The binder, a nanobody, covered a patch of short helices and loops on a DUF1801 domain-containing protein from Flavobacteriaceae. This surface mixed hydrophobic side chains with charged residues and exposed backbone. All structures and binding outcomes described here were computed, and none was measured.

Target sequence: MDNSKKVETYFQENHLFKEGIATLRNLAHKTEATETFKWHAPVYTINNKNVFWIARFKNHFGLGFFNGVLLSDPKKVLENAQEGKTFAMRHWKFTKNDEIDEEGVLSYMLEALENQKKGIDAKALRK

Starting binder: EVQLVESGGGLVQPGGSLRLSCAASGRTVRDLVVGWFRQAPGQEREFVALIRRLSDSTDYSDSAKGRFTISRDNAKNTVYLQMNSLKPEDTGVYFCAAIDYDKKGAVYWGQGTQVTVSS

Structure prediction before any mutation:
């Protein structure tokens, strides 16, 4: 019910990667994306469409891009989060709080949002 | 409008190699996302490999990793799929597809090229 409170709780919880996901959140806030909470994680949307999410795990944290296969990925950092189980989802993984390429991450977020606004959708390749 | 023409399919024995070509016209292939998909009889079309626009960043299905390599030759406006260590399970019609970001993500498909891996 209270997604804003769930988001705040998620980022305030003590965790090995608390600082790292806070950095990612600050970058997301520099974009026009709307912050919400889905599937137990912060999810960022535009025009009610999911664009990317932030998550933390035991040994890493990072960003998931719902249509990540269609990002240009000039830094060649995107991985398939479920080892080929999903066609479009790609993940940028970090294992240390201080290794975040902030300009790079912001650039990927902006590209993903622009792709969504243009209607660029990996589902078109499955038809 | 983008037009895609596949070539290079054929009959090959298990363990063999083939190189598929996807020649593009109407747009510079560097500016397109280009991918290879395949379809076996009675099955849905499945992703094989993709090369992203503007960069040489690539992506592969689990079945293609380690055996197939996608690449782009901008001078020839062509995308290749090098297929090594071919298996009977690789048999199918291989389609090239491109996404044109300047046309709101319009998708263009080639007509397909048959790959048959059989003893």

Residues are numbered sequentially along each chain, not by an antibody scheme. Every replacement was made in the binder's complementarity-determining regions (CDRs) and compared with the running best, initially the starting design.

## Step 1: Ser57Val

Ser57, in CDR2, hydrogen-bonded to and rested against target Asp73. With Ser57Val, the complex was predicted to be more stable, and the variant became the running best. Valine gave up the hydrogen bond but packed against both Asp73 and target Lys76. Nonpolar contact with the carbon portions of these charged residues probably outweighed the loss.

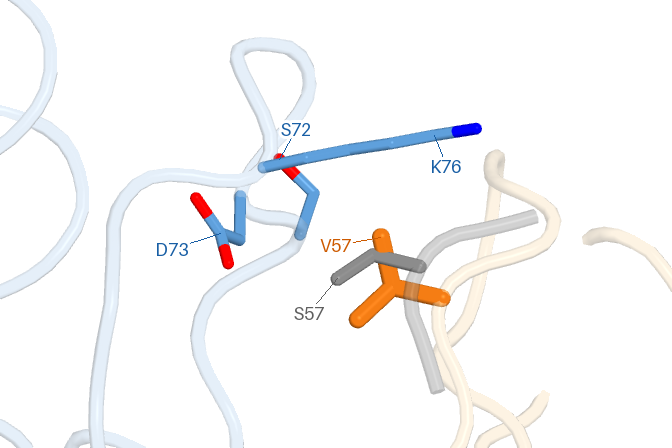
Ser57Val beside target Ser72, Asp73 and Lys76, with the old side chain gray, the new one orange and target residues blue. Throughout, dashed lines are the polar contacts of just the one model drawn; a bond that most other predictions lack is treated as absent in the text.

## Step 2: Lys104Gly

Lys104, in CDR3, only grazed target Lys118, Gly119 and Ile120. Predicted binding stayed put with Lys104Gly, which was not kept. Glycine brushed the same residues, suggesting that the lysine side chain had contributed little.

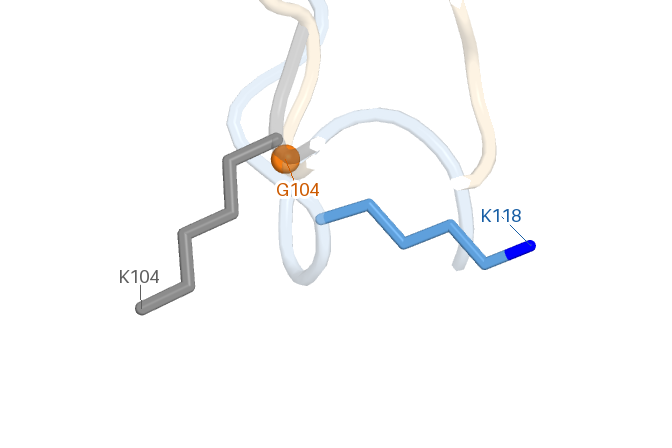
Lys104Gly near target Lys118.

## Step 3: Tyr101Ser

Tyr101, in CDR3, hydrogen-bonded to the backbone of target Leu70 and lay against Asn115 and Ile120. With Tyr101Ser, the design was expected to bind far less well than the running best and was discarded. Of those partners, serine kept only Ile120. Despite its hydroxyl, it was apparently too short to bridge this part of the surface.

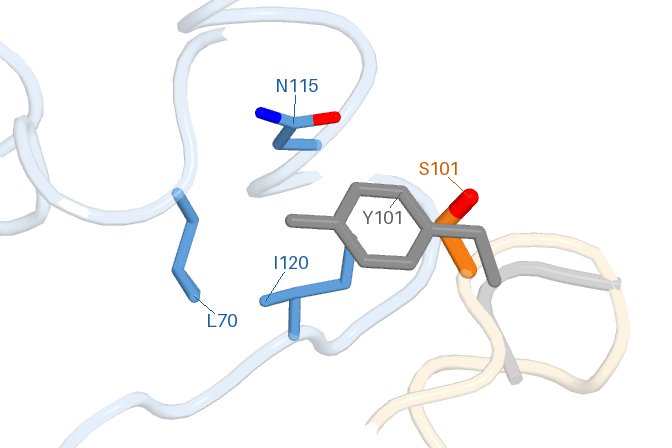
Tyr101Ser with target Leu70, Asn115 and Ile120.

## Step 4: Val57Leu

Val57 sat against target Asp73 and Lys76. Val57Leu yielded a looser binder in the prediction, so valine stayed. Leucine touched the same residues, but binder Arg52 lost its hydrogen bond to target Gly68, and binder Tyr101 its contact with target Asn115. The longer side chain may have nudged the binder out of position.

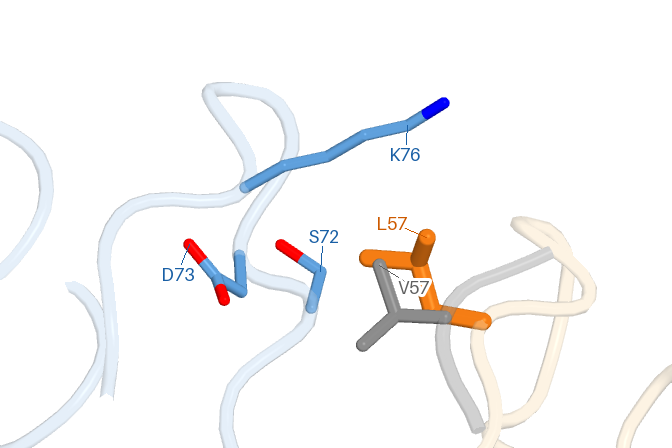
Val57Leu with target Ser72, Asp73 and Lys76.

## Step 5: Ser55Val

Ser55, in CDR2, hydrogen-bonded to the backbone of target Ser72. The computed interface for Ser55Val was worse than that of the running best, and serine was retained. Valine had no hydroxyl to offer and merely skimmed target Pro74. Unlike at position 57, it seemingly gained too little packing to repay the lost bond.

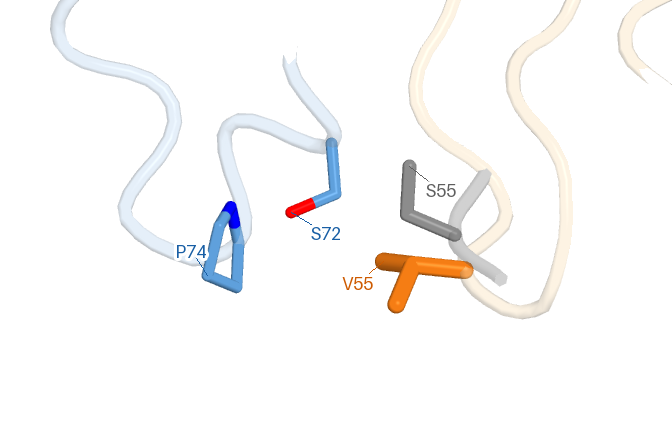
Ser55Val near target Ser72 and Pro74.

## Step 6: Tyr101Ile

Tyr101Ile removed the tyrosine that linked target Leu70, Asn115 and Ile120. The modelled complex was about as stable as before, and the running best stood. Isoleucine packed on Leu70 and Asn115, while binder Phe37 and Leu50 picked up target Phe87. Hydrophobic contact could apparently stand in for the hydrogen bond to Leu70.

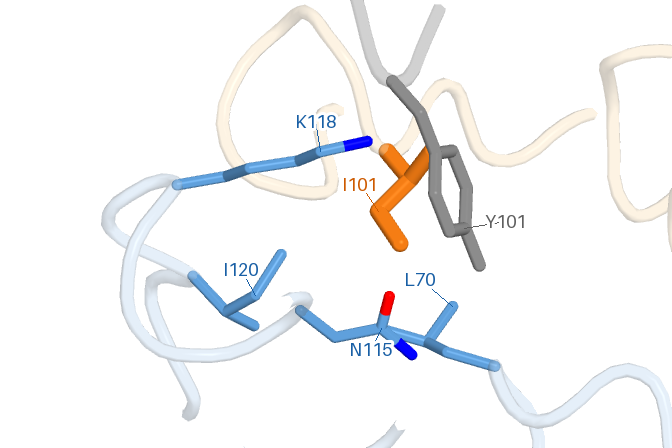
Tyr101Ile among target Leu70, Asn115, Lys118 and Ile120.

## Step 7: Leu50Met and Tyr101Gln

Leu50, in CDR2, rested on target Val69, and Tyr101 reached Leu70, Asn115 and Ile120. With Leu50Met and Tyr101Gln together, predicted binding fell sharply, and neither was kept. The complex could not be modelled reliably. A polar amide might have suited the largely hydrophobic surroundings poorly, but its effect could not be separated from that of methionine.

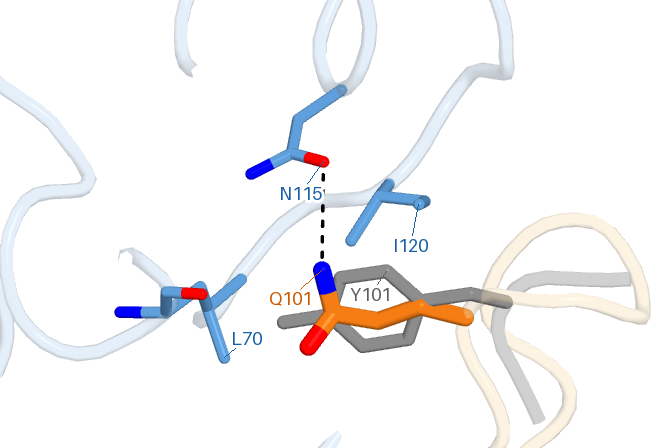
Tyr101Gln with target Leu70, Asn115 and Ile120.

## Step 8: Lys104Arg

Lys104 lay at the fringe of the interface, by target residues 118 to 120. With Lys104Arg, the design ranked alongside the running best in predicted binding and was not adopted. Arginine hydrogen-bonded to the backbone of target Lys117 and leaned on Lys118. Such peripheral contacts may have been worth little in competition with water.

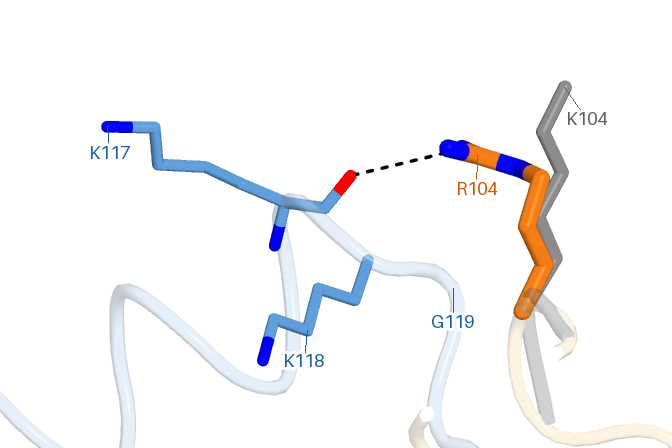
Lys104Arg beside target Lys117, Lys118 and Gly119.

## Step 9: Ile99Val and Tyr101Phe

Ile99, in CDR3, touched target Leu70 and Leu125, while Tyr101 bonded to the Leu70 backbone. Ile99Val with Tyr101Phe yielded a binder predicted to match the running best, which remained in place. Valine kept only Leu125, but phenylalanine covered target Leu70, Asn115 and Ile120. The tyrosine hydroxyl again appeared dispensable when packing on Leu70 took its place.

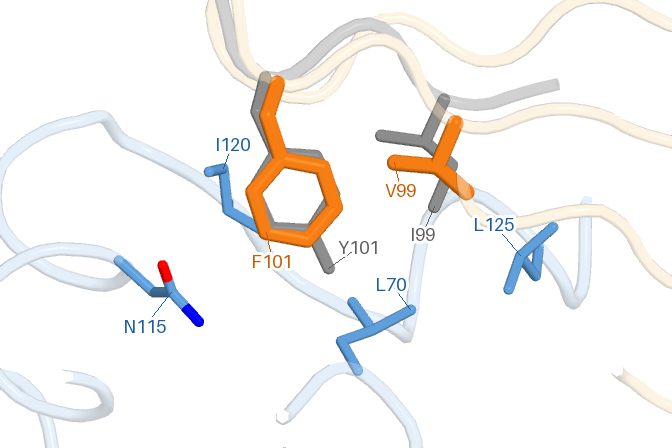
Ile99Val and Tyr101Phe with target Leu70, Asn115, Ile120 and Leu125.

## Step 10: Lys104Glu and Val107Trp

Lys104 made only glancing contact, whereas Val107, also in CDR3, packed on target Ala124 and Leu125. The computed interface for Lys104Glu with Val107Trp was far worse, and the pair was dropped. Glutamate hardly met target Lys118. Tryptophan added target Leu70, but binder Val33 lost that same residue, and binder Val57 lost target Asp73. Crowding by the large ring was plausible, although the charge reversal could also have mattered.

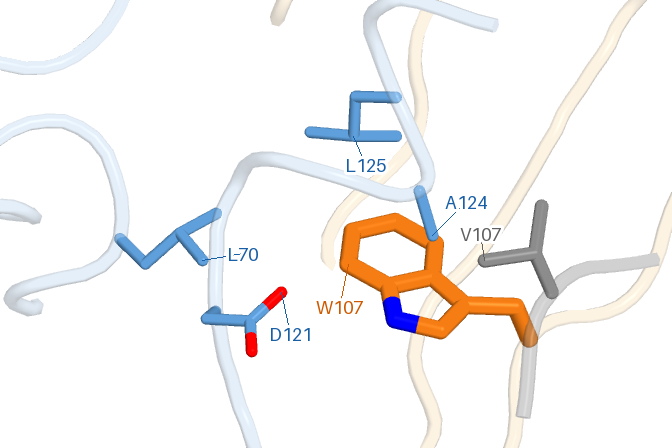
Val107Trp with target Leu70, Asp121, Ala124 and Leu125.

## Step 11: Arg52Asn and Arg53Tyr

In CDR2, Arg52 hydrogen-bonded to the backbone of target Gly68, Val69 and Leu71, despite the nearby positive charge of target Arg90. Arg53 scarcely touched target Ser72. With Arg52Asn and Arg53Tyr, the complex was predicted to be much less stable, so both arginines stayed. No dependable arrangement emerged. Asparagine probably lacked the reach to reproduce the backbone bonds, but neither replacement was tested alone.

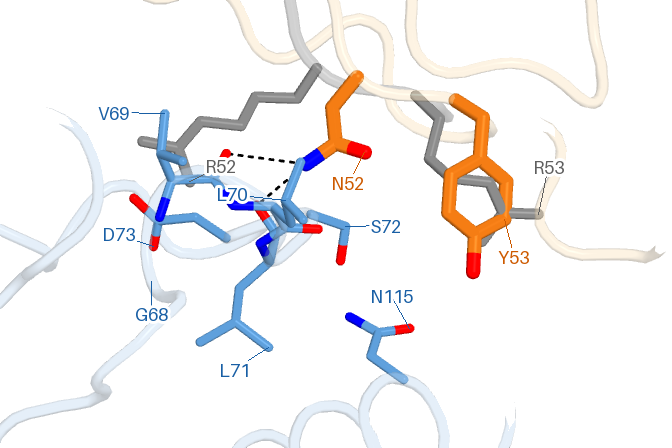
Arg52Asn and Arg53Tyr with target residues Gly68 through Asp73 and Asn115.

## Step 12: Asp59Lys

Asp59, in CDR2, formed a salt bridge with target Arg90. Expected binding dropped steeply with Asp59Lys, which was rejected. The variant's placement on the target was uncertain. The reversal presumably turned attraction into repulsion, at a spot where binder Arg52 already brought positive charge close to Arg90.

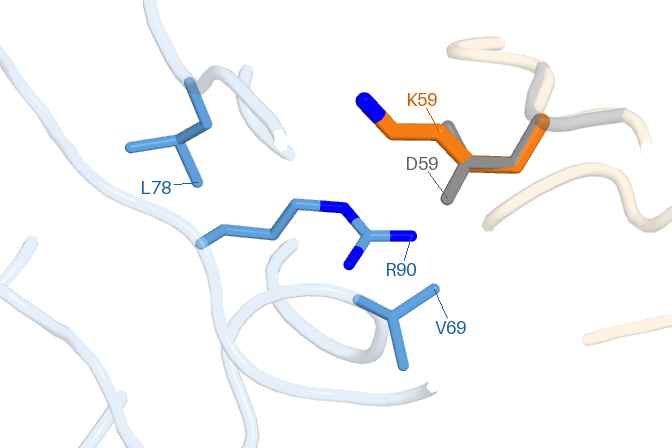
Asp59Lys, laid onto the earlier design's pose, with target Val69, Leu78 and Arg90.

## Step 13: Ile99Val

Ile99 contacted target Leu70 and Leu125. With Ile99Val alone, the design ranked level with the running best in predicted binding, and isoleucine was retained. Valine again held Leu125 and released Leu70, suggesting that this position's contact with Leu70 was expendable.

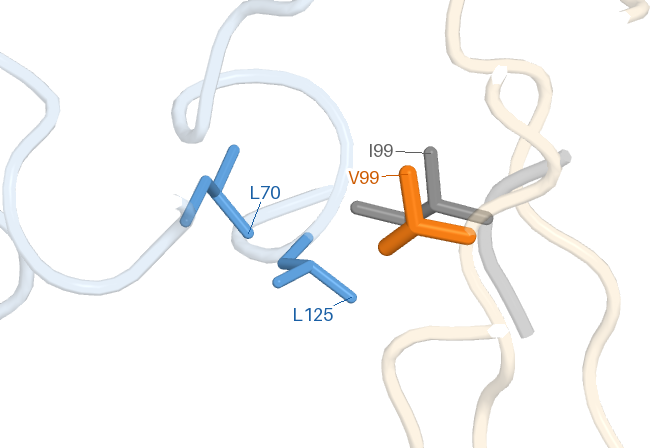
Ile99Val with target Leu70 and Leu125.

## Step 14: Val33Leu and Lys104Asn

Val33, in CDR1, packed on target Leu70, and Lys104 skirted target residues 118 to 120. Val33Leu with Lys104Asn yielded a tighter predicted binder, the new running best. Both positions kept their partners. Elsewhere, binder Arg53 formed a salt bridge with target Glu111, binder Leu50 reached target Phe87, and binder Tyr101 packed on Leu70 as Ile99 left it. The interface may have settled into a better fit, but the gain could not be assigned to either replacement.

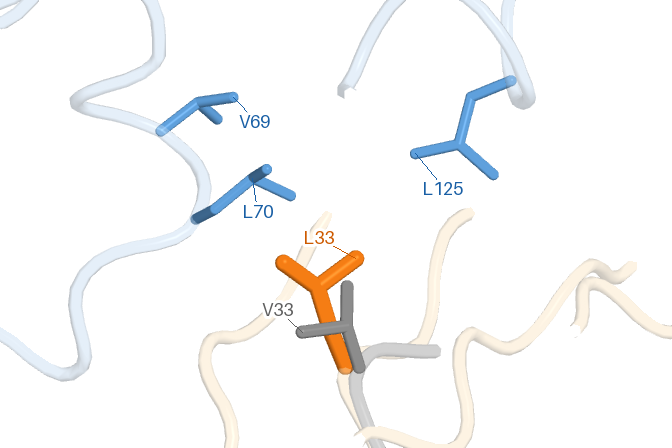
Val33Leu with target Val69, Leu70 and Leu125.

## Step 15: Ile99Leu

Ile99 now packed only on target Leu125. The computed interface for Ile99Leu was better, and this variant became the running best. Leucine touched both Leu125 and target Ile120. Branching farther from the backbone than isoleucine or valine, it probably filled the space between these hydrophobic residues more fully.

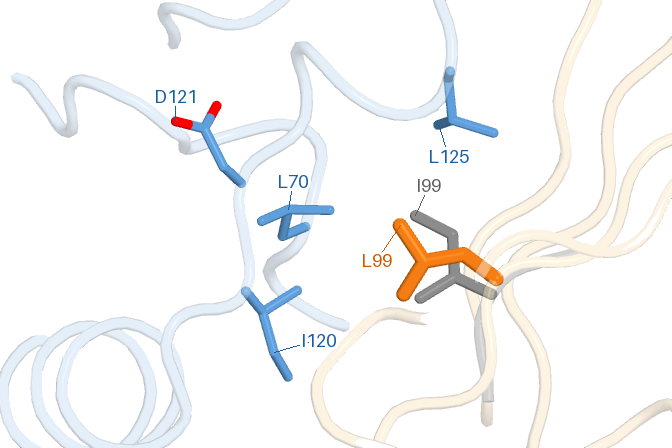
Ile99Leu among target Leu70, Ile120, Asp121 and Leu125.

## Step 16: Tyr101Ser

In the updated design, Tyr101 still bonded to the backbone of target Leu70 and packed on Leu70, Asn115 and Ile120. With Tyr101Ser, the modelled complex was less stable, so tyrosine stayed. Residue 101 made a backbone hydrogen bond to target Lys118 but lost all its former contacts. As in step 3, serine seemed too small to cover the site.

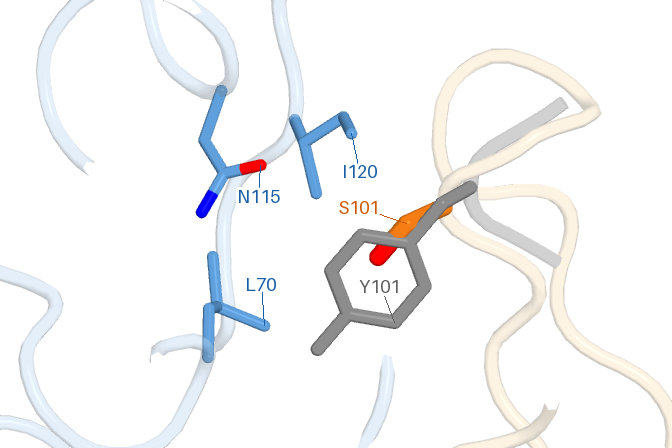
Tyr101Ser in the updated design, with target Leu70, Asn115 and Ile120.

## Step 17: Arg53Tyr and Leu99Gly

Arg53 paired with target Glu111, and Leu99 lay against target Ile120 and Leu125. Predicted binding went down greatly with Arg53Tyr and Leu99Gly, and both were discarded. No trustworthy model of the complex resulted. Tyrosine could not form the salt bridge and glycine had no side chain to pack, so either or both could have been responsible.

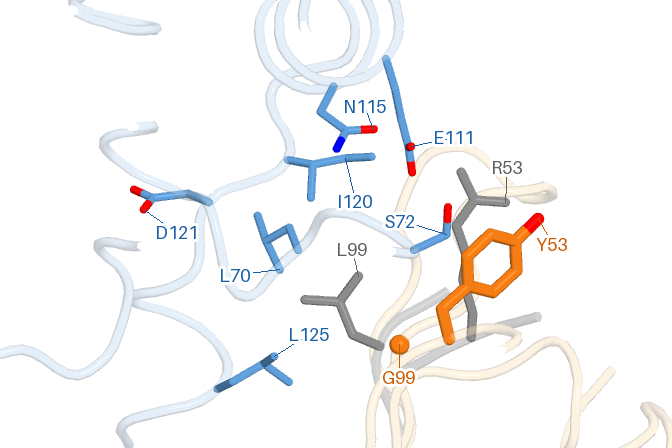
Arg53Tyr and Leu99Gly with target Leu70, Ser72, Glu111, Asn115, Ile120, Asp121 and Leu125.

## Step 18: Tyr101Leu

Tyr101 spanned target Leu70, Asn115 and Ile120. With Tyr101Leu, the design ranked far below the running best in predicted binding and was set aside. Leucine kept only Ile120, binder Leu33 moved off Leu70, and the salt bridge to target Glu111 disappeared. Hydrophobicity alone seemed insufficient: isoleucine and phenylalanine, tolerated in an earlier background, had both reached Leu70 and Asn115.

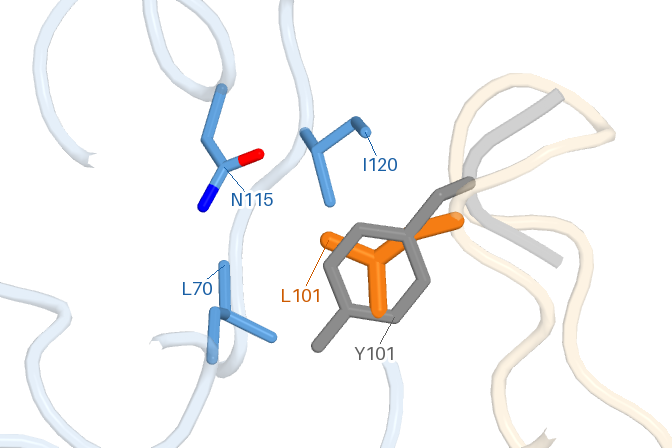
Tyr101Leu with target Leu70, Asn115 and Ile120.

## What the target favored

The best design came from step 15 and carried Val33Leu, Ser57Val, Ile99Leu and Lys104Asn. It was predicted to bind far better than the starting nanobody, with a confidently modelled interface.

Final binder: EVQLVESGGGLVQPGGSLRLSCAASGRTVRDLLVGWFRQAPGQEREFVALIRRLSDVTDYSDSAKGRFTISRDNAKNTVYLQMNSLKPEDTGVYFCAALDYDKNGAVYWGQGTQVTVSS

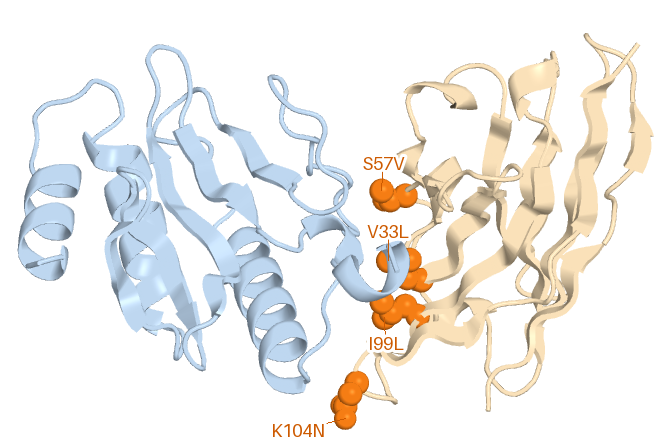
The final complex, with the target pale blue, the binder pale orange and the side chains that differ from the start as orange spheres.

The predictions favored well-fitted hydrophobic side chains over target Leu70, Ile120, Ala124 and Leu125, supplied by binder Leu33, Leu99, Tyr101 and Val107. Position 99 did best with leucine, and position 101 seemed to need a side chain that reached target Leu70, whether tyrosine, phenylalanine or isoleucine. Binder Phe37, Phe47 and Leu50 extended the hydrophobic cover across target Leu125, Phe87 and Val69.

In CDR2, the models favored a compact valine at 57, serine at 55 for the target's backbone, and a negative charge at 59 opposite target Arg90. Arg52, bonded to the target's backbone, and Arg53, paired with target Glu111, appeared worth keeping, although they were replaced only in combinations. Position 104 was tolerant of both glycine and arginine.

The predictions argued against lysine at 59, valine at 55, leucine at 57, and serine or leucine at 101. Tryptophan at 107 and glycine at 99 also warranted caution, though each was tried only alongside another replacement.